# Nanobody mutations against a Thermococci restriction endonuclease

A binder at this site had to cover hydrophobic side chains, spread over strands and a helix, while accommodating the acidic and basic residues around them. The target was a restriction endonuclease from Thermococci, possibly a single domain of it, and the binder was a nanobody. All structures and effects were computed, and none was measured experimentally.

Target sequence: MASRSTMVYKALDLGPSLYKPFFDYMHRELKSAENRMLFSRVIEKLFPQQFKMSDVDSVLFKIERNKFGNVIDEKPIAFFELKRKSWRVAERAWANGEIEVNGKQFMRLRRLAKMFNVPYYYFMQVGNYFVVFNVLSVDPSFEVRHENDARDLYAVIPKEEVIVARSVEDLRTDLRILLEKGGL

Starting nanobody: DVQLVESGGGLVQPGGSLRLSCAASGRTFDRYIMGWFRQAPGKEREFVVAIGLLGKTYDAVSLEGRFTISRDNAKNTVYLQINSLRPEDTAVYYCASIFVLNRLNISDPSEYDYWGQGTLVTVSS

This is the structural model for those sequences.
């Protein structure tokens, strides 16, 4: 029986020899992060509580070429956020027909999508399911929760407004529709 | 590709009821928000009602609850029940669909990807 990591692995066309190095690269060691992550740490350390650095996991560009094959333009046409949640974390909201994501992050992603006027797709693996939504195409409610003297903001999204892919095959079909029809 | 075919239009008397159907062909019906629009002669196409993937409905504010949408994913079919018909309901009724991830303004016909040919509803005076 294939594991959840193996299923995601096949869906992303990643071979076993690349799986661990790929995720180790994503968590980059300090000395290997000197270009991008060092800058983020410096800004946040020099200006504590004033600024927040955030990454965009992926940007899809549409490439325009002239009749000789030379690139003459590249336009960003979509942003992507990639998440994984354990079923244990997600199950309560799931039972209520809902998806929960970090509320402050959601608001930042939506702001970026509006500024660039492009979709921002949120891809989330929840147990054996793949959840996909566009931050511009959902109408969440927001909840503040108190946990261990901290206040956390959550964006609560009805399953009505997301795609739930129940297999890798379903996800592949949904991605094809997205890439062919959604202005991509 | 999705193809949509409406049926059930016809002539009815004021105060009557009519049920329209929209049969969808193609795959992935359960990924699409389904909507009904109507267009009276000389008027712009107007939003009537839509239904989400799991049955949530979105109604035009002005229609007083006389229009009820439902979907049957097993049959790839959407229904529009029109009650208490009035002469001003006379229009060509169109079924339309939009991929759930592309929805920004559910009442905007320019966002819908696929359209049926329409079915005429006439309410005699």

Residues were numbered sequentially along each chain, without an antibody numbering scheme. Every mutation was in the nanobody. Each mutant was compared with its parent, the best design up to that point, and was carried forward only if it improved on it.

## L to M at position 53 and L to K at position 104

L53 in CDR2 made a backbone hydrogen bond to target E160, and L104 in CDR3 rested against target L136. The mutant was computed to be about as favorable as the parent. M53 kept the bond, which needed no particular side chain, while K104 only grazed L136.

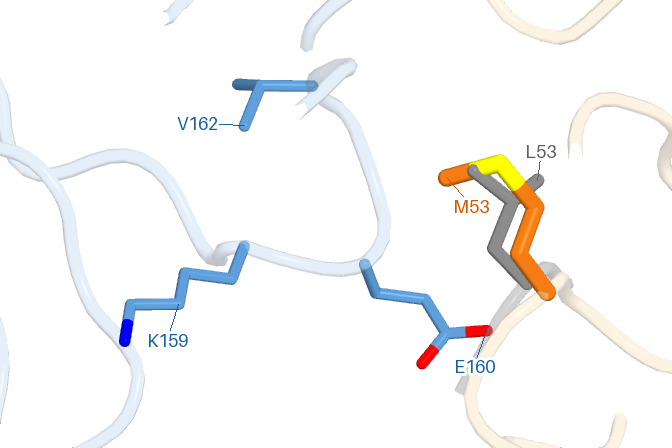
L to M at position 53 near target K159, E160 and V162, with the old side chain gray, the new one orange and target residues blue. The close-ups each come from a single predicted structure, whose polar contacts are dashed; a bond that most other predictions lack is treated as absent in the text.

## L to E at position 54 and L to Q at position 101

L54 lay against target K159 and E160. L101 sat among target Y121, V132, F133 and I163, its backbone bonded to N134 and S137. By the model, this mutant was far less likely to bind. No reliable pose emerged. A polar amide in a hydrophobic pocket and a carboxylate beside E160 were both plausible causes.

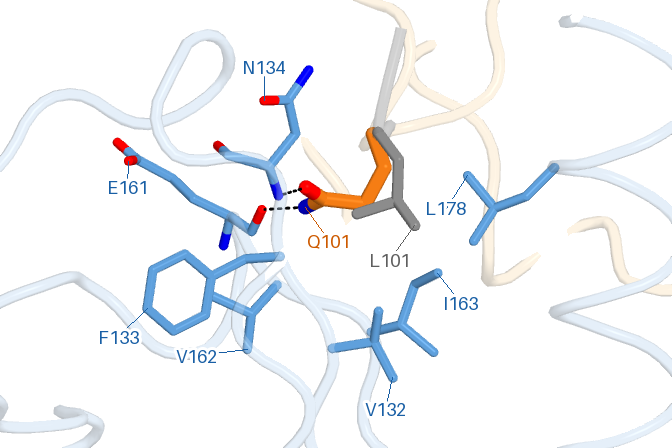
L to Q at position 101, with target V132, F133, N134 and I163.

## F to W at position 99 and L to R at position 104

In CDR3, F99 contacted target I163, I177 and L178, and L104 contacted L136. The pair was computed to be favorable and became the parent. W99 additionally reached target Y121 and K181, while R104 stayed against L136. The larger ring may have covered the hydrophobic surface better, although its effect was not isolated.

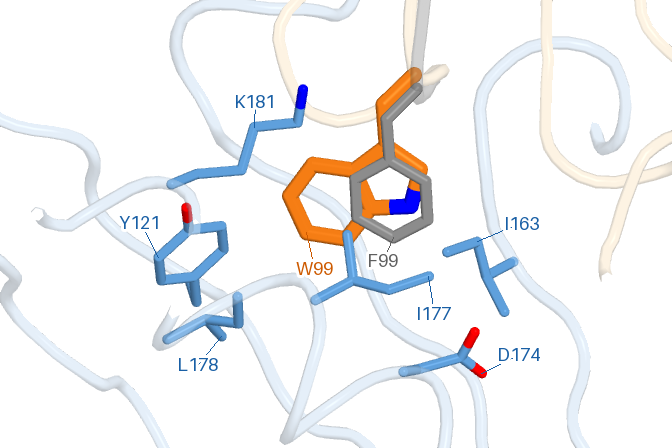
F to W at position 99, with target Y121, I163, I177, L178 and K181.

## G to A at position 52 and Y to W at position 58

Both original CDR2 residues only brushed target E160. The predicted likelihood of binding was essentially unchanged. A52 pressed against E160, W58 grazed target D139, and binder K56 gained salt bridges to D139 and E161. Losses elsewhere, including the backbone bond from binder L53, may have offset these gains.

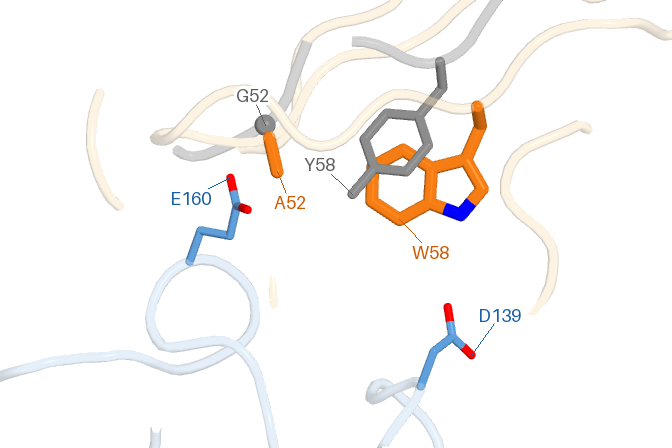
G to A at position 52 and Y to W at position 58, with target D139 and E160.

## G to S at position 55

G55 belonged to a run of CDR2 backbone groups hydrogen-bonded to target E160. Serine was computed to be unfavorable. It made no lasting contact, and binder residues 53, 54 and 56 also lost their bonds to E160. Glycine's conformational freedom probably helped the loop cradle this carboxylate.

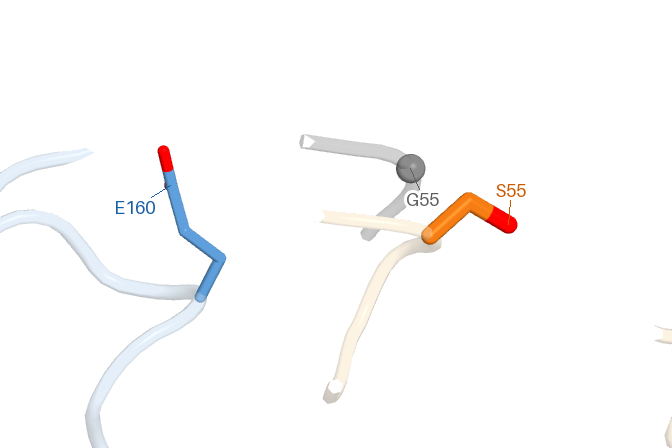
G to S at position 55, with target E160.

## R to H at position 31 and L to Y at position 101

R31 in CDR1 lay on target I163 and formed a salt bridge with D174, while L101 occupied the hydrophobic pocket. The computed effect was strongly unfavorable. H31 lost the bridge. Y101 kept leucine's contacts and added target L178, but binder W99 left I177 and R103 loosened from S137. Lost charge, a bulky ring displacing its neighbors, or both could have been responsible.

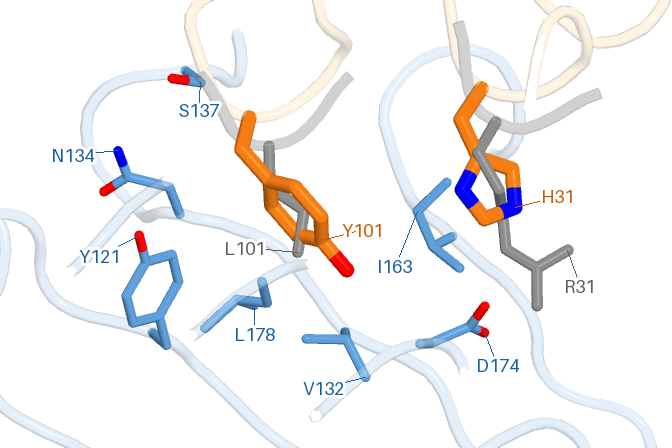
R to H at position 31 and L to Y at position 101, with target Y121, V132, I163 and D174.

## Y to L at position 32 and V to A at position 100

Y32 in CDR1 skimmed target I177, and V100 in CDR3 packed against E161 and I163. The model rated the mutant less likely to bind. L32 had no consistent contact, and A100 lost both of valine's partners, suggesting that a methyl group was too small there.

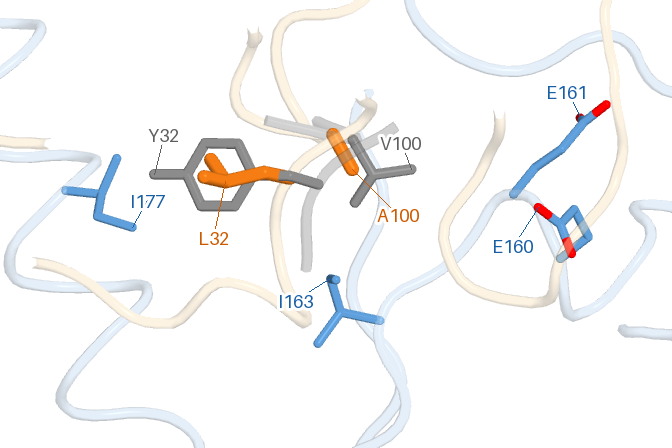
Y to L at position 32 and V to A at position 100, with target E161, I163 and I177.

## V to W at position 100 and R to H at position 104

V100 sat against target E161 and I163, and R104 against L136. These mutations were computed to be highly unfavorable. The model could not place the binder with confidence. Tryptophan may have overfilled the space at position 100, though histidine could also have contributed.

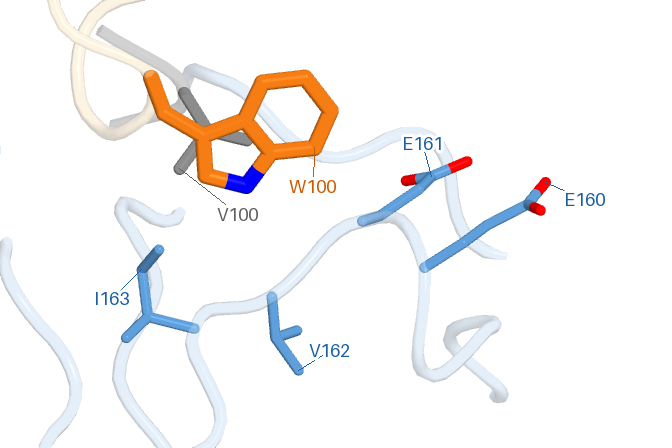
V to W at position 100, with target E160, E161, V162 and I163.

## R to D at position 103

R103 in CDR3 hydrogen-bonded to target S137 and formed salt bridges with D139 and E161. With aspartate, binding was less likely by the model. D103 touched only target L136, and binder L101 lost its backbone bond to S137. Repulsion from the acidic residues probably shifted the loop.

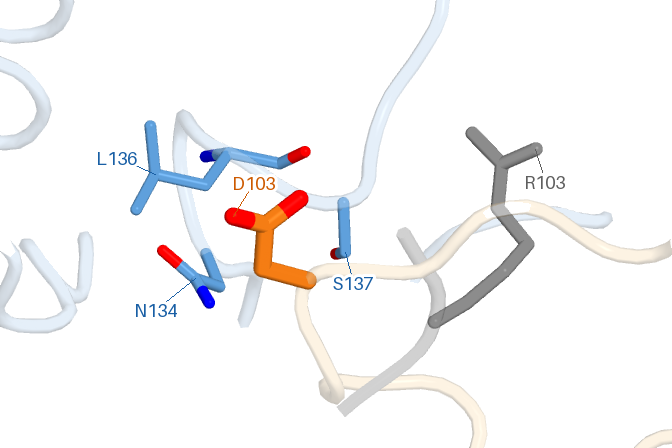
R to D at position 103, with the old binder laid onto the new pose beside target N134, L136 and S137.

## G to T at position 55 and L to F at position 101

G55 bonded to target E160 through its backbone, and L101 filled the pocket by Y121 and F133. The mutant was far less likely to bind, by the model. Yet T55 kept its bond and added another, and F101 retained all of leucine's partners. The contacts did not explain the result, although strain at either position was possible.

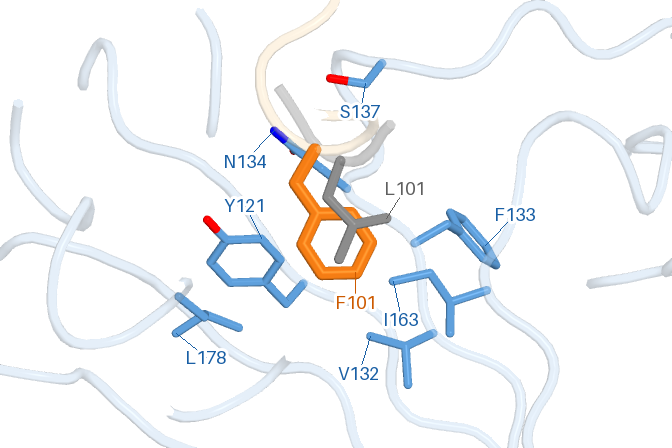
L to F at position 101, with target Y121, V132, F133, N134 and I163.

## R to Y at position 31 and K to S at position 56

R31 paired with target D174, and K56 in CDR2 lay against E160, bonding to it through the backbone. The calculation found this combination very unfavorable. It yielded no dependable pose, perhaps because two positive charges facing an acidic surface were removed together.

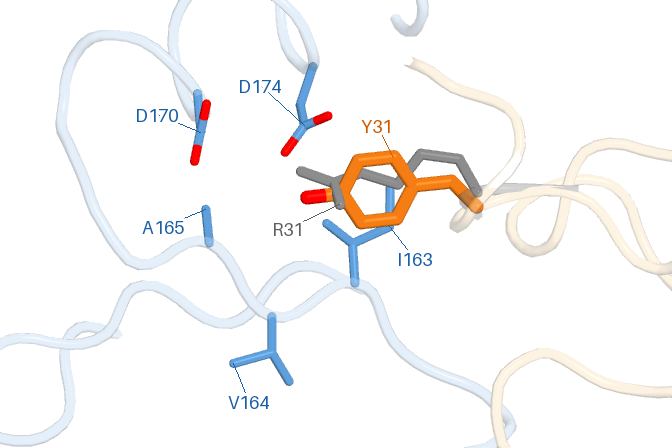
R to Y at position 31, with target I163, D170 and D174.

## R to S at position 31 and L to V at position 54

R31 contacted target I163 and D174, while L54 spanned K159 and E160. Binding became less likely in the model. S31 made a hydrogen bond to D174 in place of the salt bridge, and V54 no longer reached K159. Either shortened side chain could have accounted for the decline.

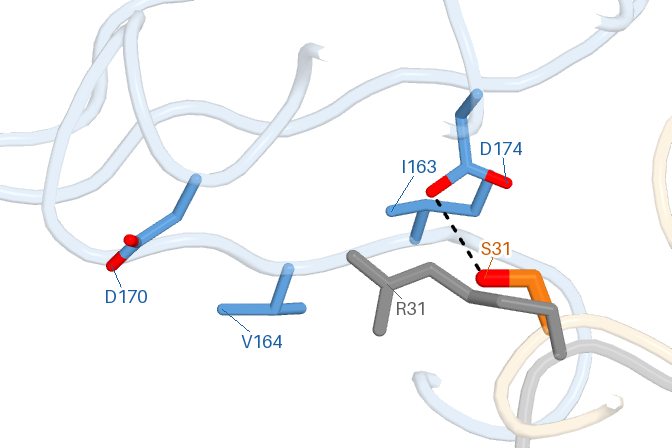
R to S at position 31, with target I163, V164, D170 and D174.

## L to V at position 101

L101 packed against target Y121, V132, F133 and I163. Valine alone was computed to be strongly unfavorable. It preserved the backbone bonds to N134 and S137 but lost V132, and binder G55 lost its bond to E160. The pocket apparently required leucine's reach and shape, since hydrophobicity alone did not suffice.

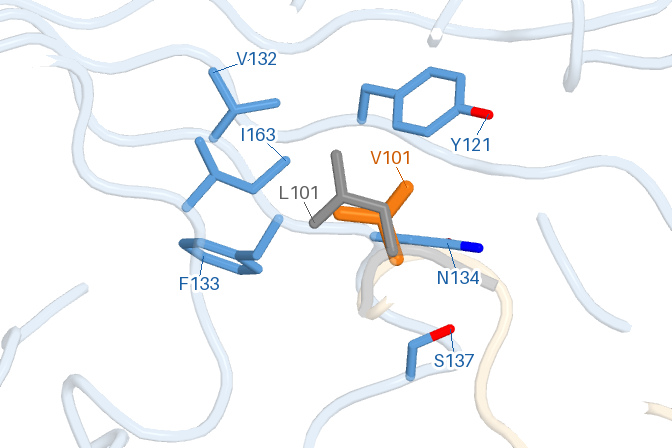
L to V at position 101, with target Y121, V132, F133 and I163.

## K to R at position 56 and V to I at position 100

K56 rested on target E160, and V100 on E161 and I163. By the model this mutant was more likely to bind, and it became the parent. R56 added a salt bridge to E161, I100 kept valine's partners, and binder Y114 gained a hydrogen bond to target K181. Charge pairing or a snugger aliphatic fit may have helped, but the two were not separated.

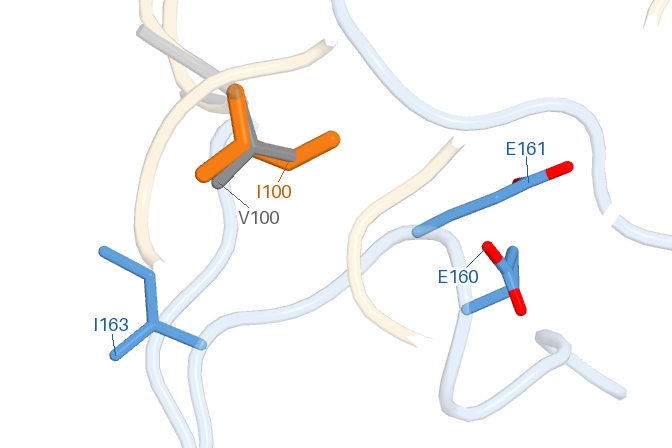
V to I at position 100, with target E160, E161 and I163.

## I to L at position 98

I98 in CDR3 had no persistent contact with the target. Leucine was computed to be favorable and was carried forward. It too made no steady contact, and the bond from binder Y114 to target K181 disappeared. Contacts offered no explanation, though removing the β-branch may have eased the loop's conformation.

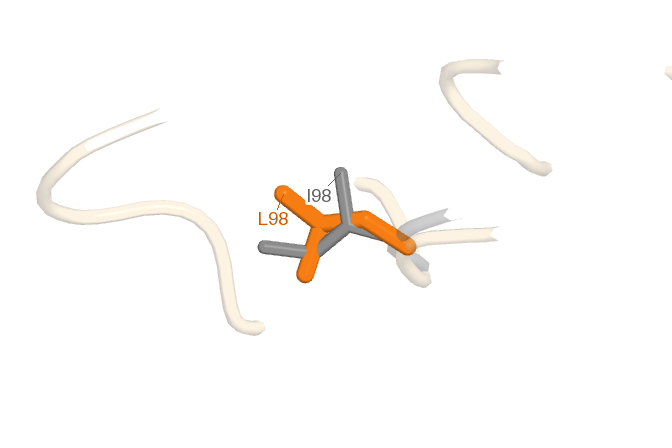
I to L at position 98, with no target residue close enough to be drawn.

## R to K at position 103 and I to V at position 106

R103 engaged target S137 and D139, while I106 in CDR3 had no regular target partner. The computed effect was about neutral. K103 kept the S137 bonds without the D139 salt bridge, and V106 remained uninvolved. That bridge thus seemed dispensable when the side chain stayed long and basic.

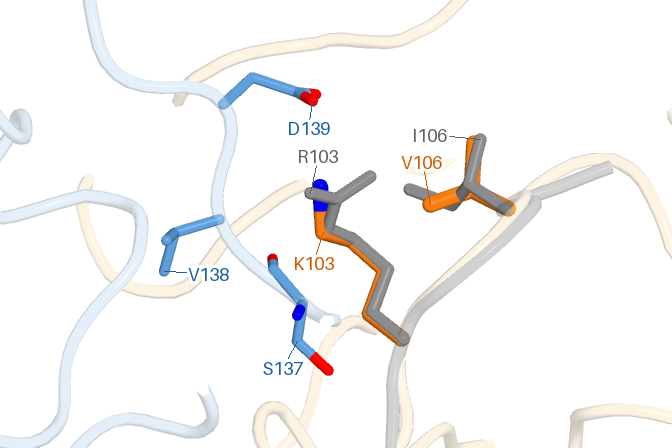
R to K at position 103 and I to V at position 106, with target S137, V138 and D139.

## R to H at position 31 and I to F at position 100

R31 bridged to target D174, and I100 lay against E161 and I163. The model made this mutant much less likely to bind. H31 offered D174 a hydrogen bond but no salt bridge. F100 additionally reached target V162, while binder L53 and L54 lost their bonds to E160. The ring may have pushed CDR2 aside, adding to any cost of the lost charge.

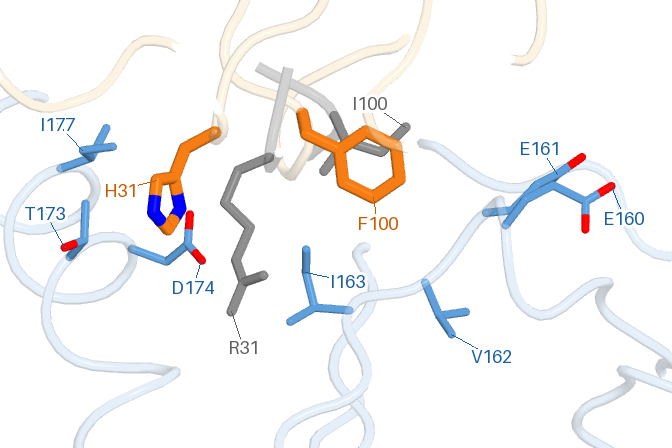
R to H at position 31 and I to F at position 100, with target E160, E161, V162, I163 and D174.

## The final design and what the site favored

The best design carried K to R at position 56, I to L at 98, F to W at 99, V to I at 100 and L to R at 104. It had a confidently modelled interface and was predicted to be far more likely to bind than the starting nanobody.

Final nanobody: DVQLVESGGGLVQPGGSLRLSCAASGRTFDRYIMGWFRQAPGKEREFVVAIGLLGRTYDAVSLEGRFTISRDNAKNTVYLQINSLRPEDTAVYYCASLWILNRRNISDPSEYDYWGQGTLVTVSS

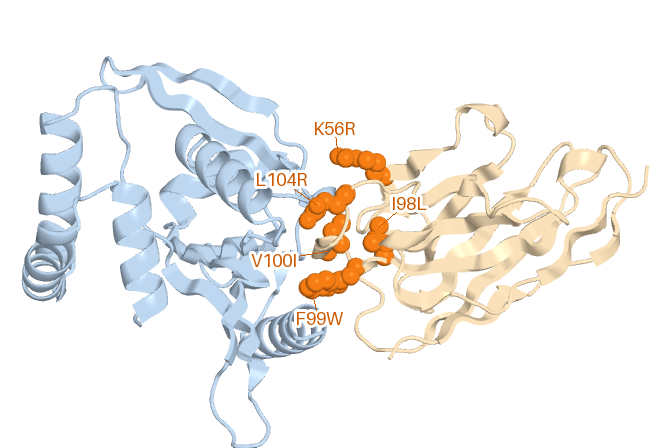
The final complex, with the target pale blue, the binder pale orange and side chains that differ from the start as orange spheres.

The predictions favored a closely fitted hydrophobic center in CDR3. Binder L101 occupied the pocket of target Y121, V132, F133 and I163, with a medium aliphatic residue at position 100 and a large aromatic at 99 over target I177, L178 and K181. Leucine was preferred to isoleucine behind these, at 98. Around the center, the favored designs placed basic side chains at 31, 56 and 103 toward target D174, E161 and D139, and glycine at 55 in the loop holding E160.

The clearest changes to avoid, each tested alone, were valine at 101, serine at 55 and aspartate at 103. The predictions also disfavored replacing R31, putting polar or aromatic residues at 101, and putting alanine or aromatics at 100, although those mutations were only tested in pairs.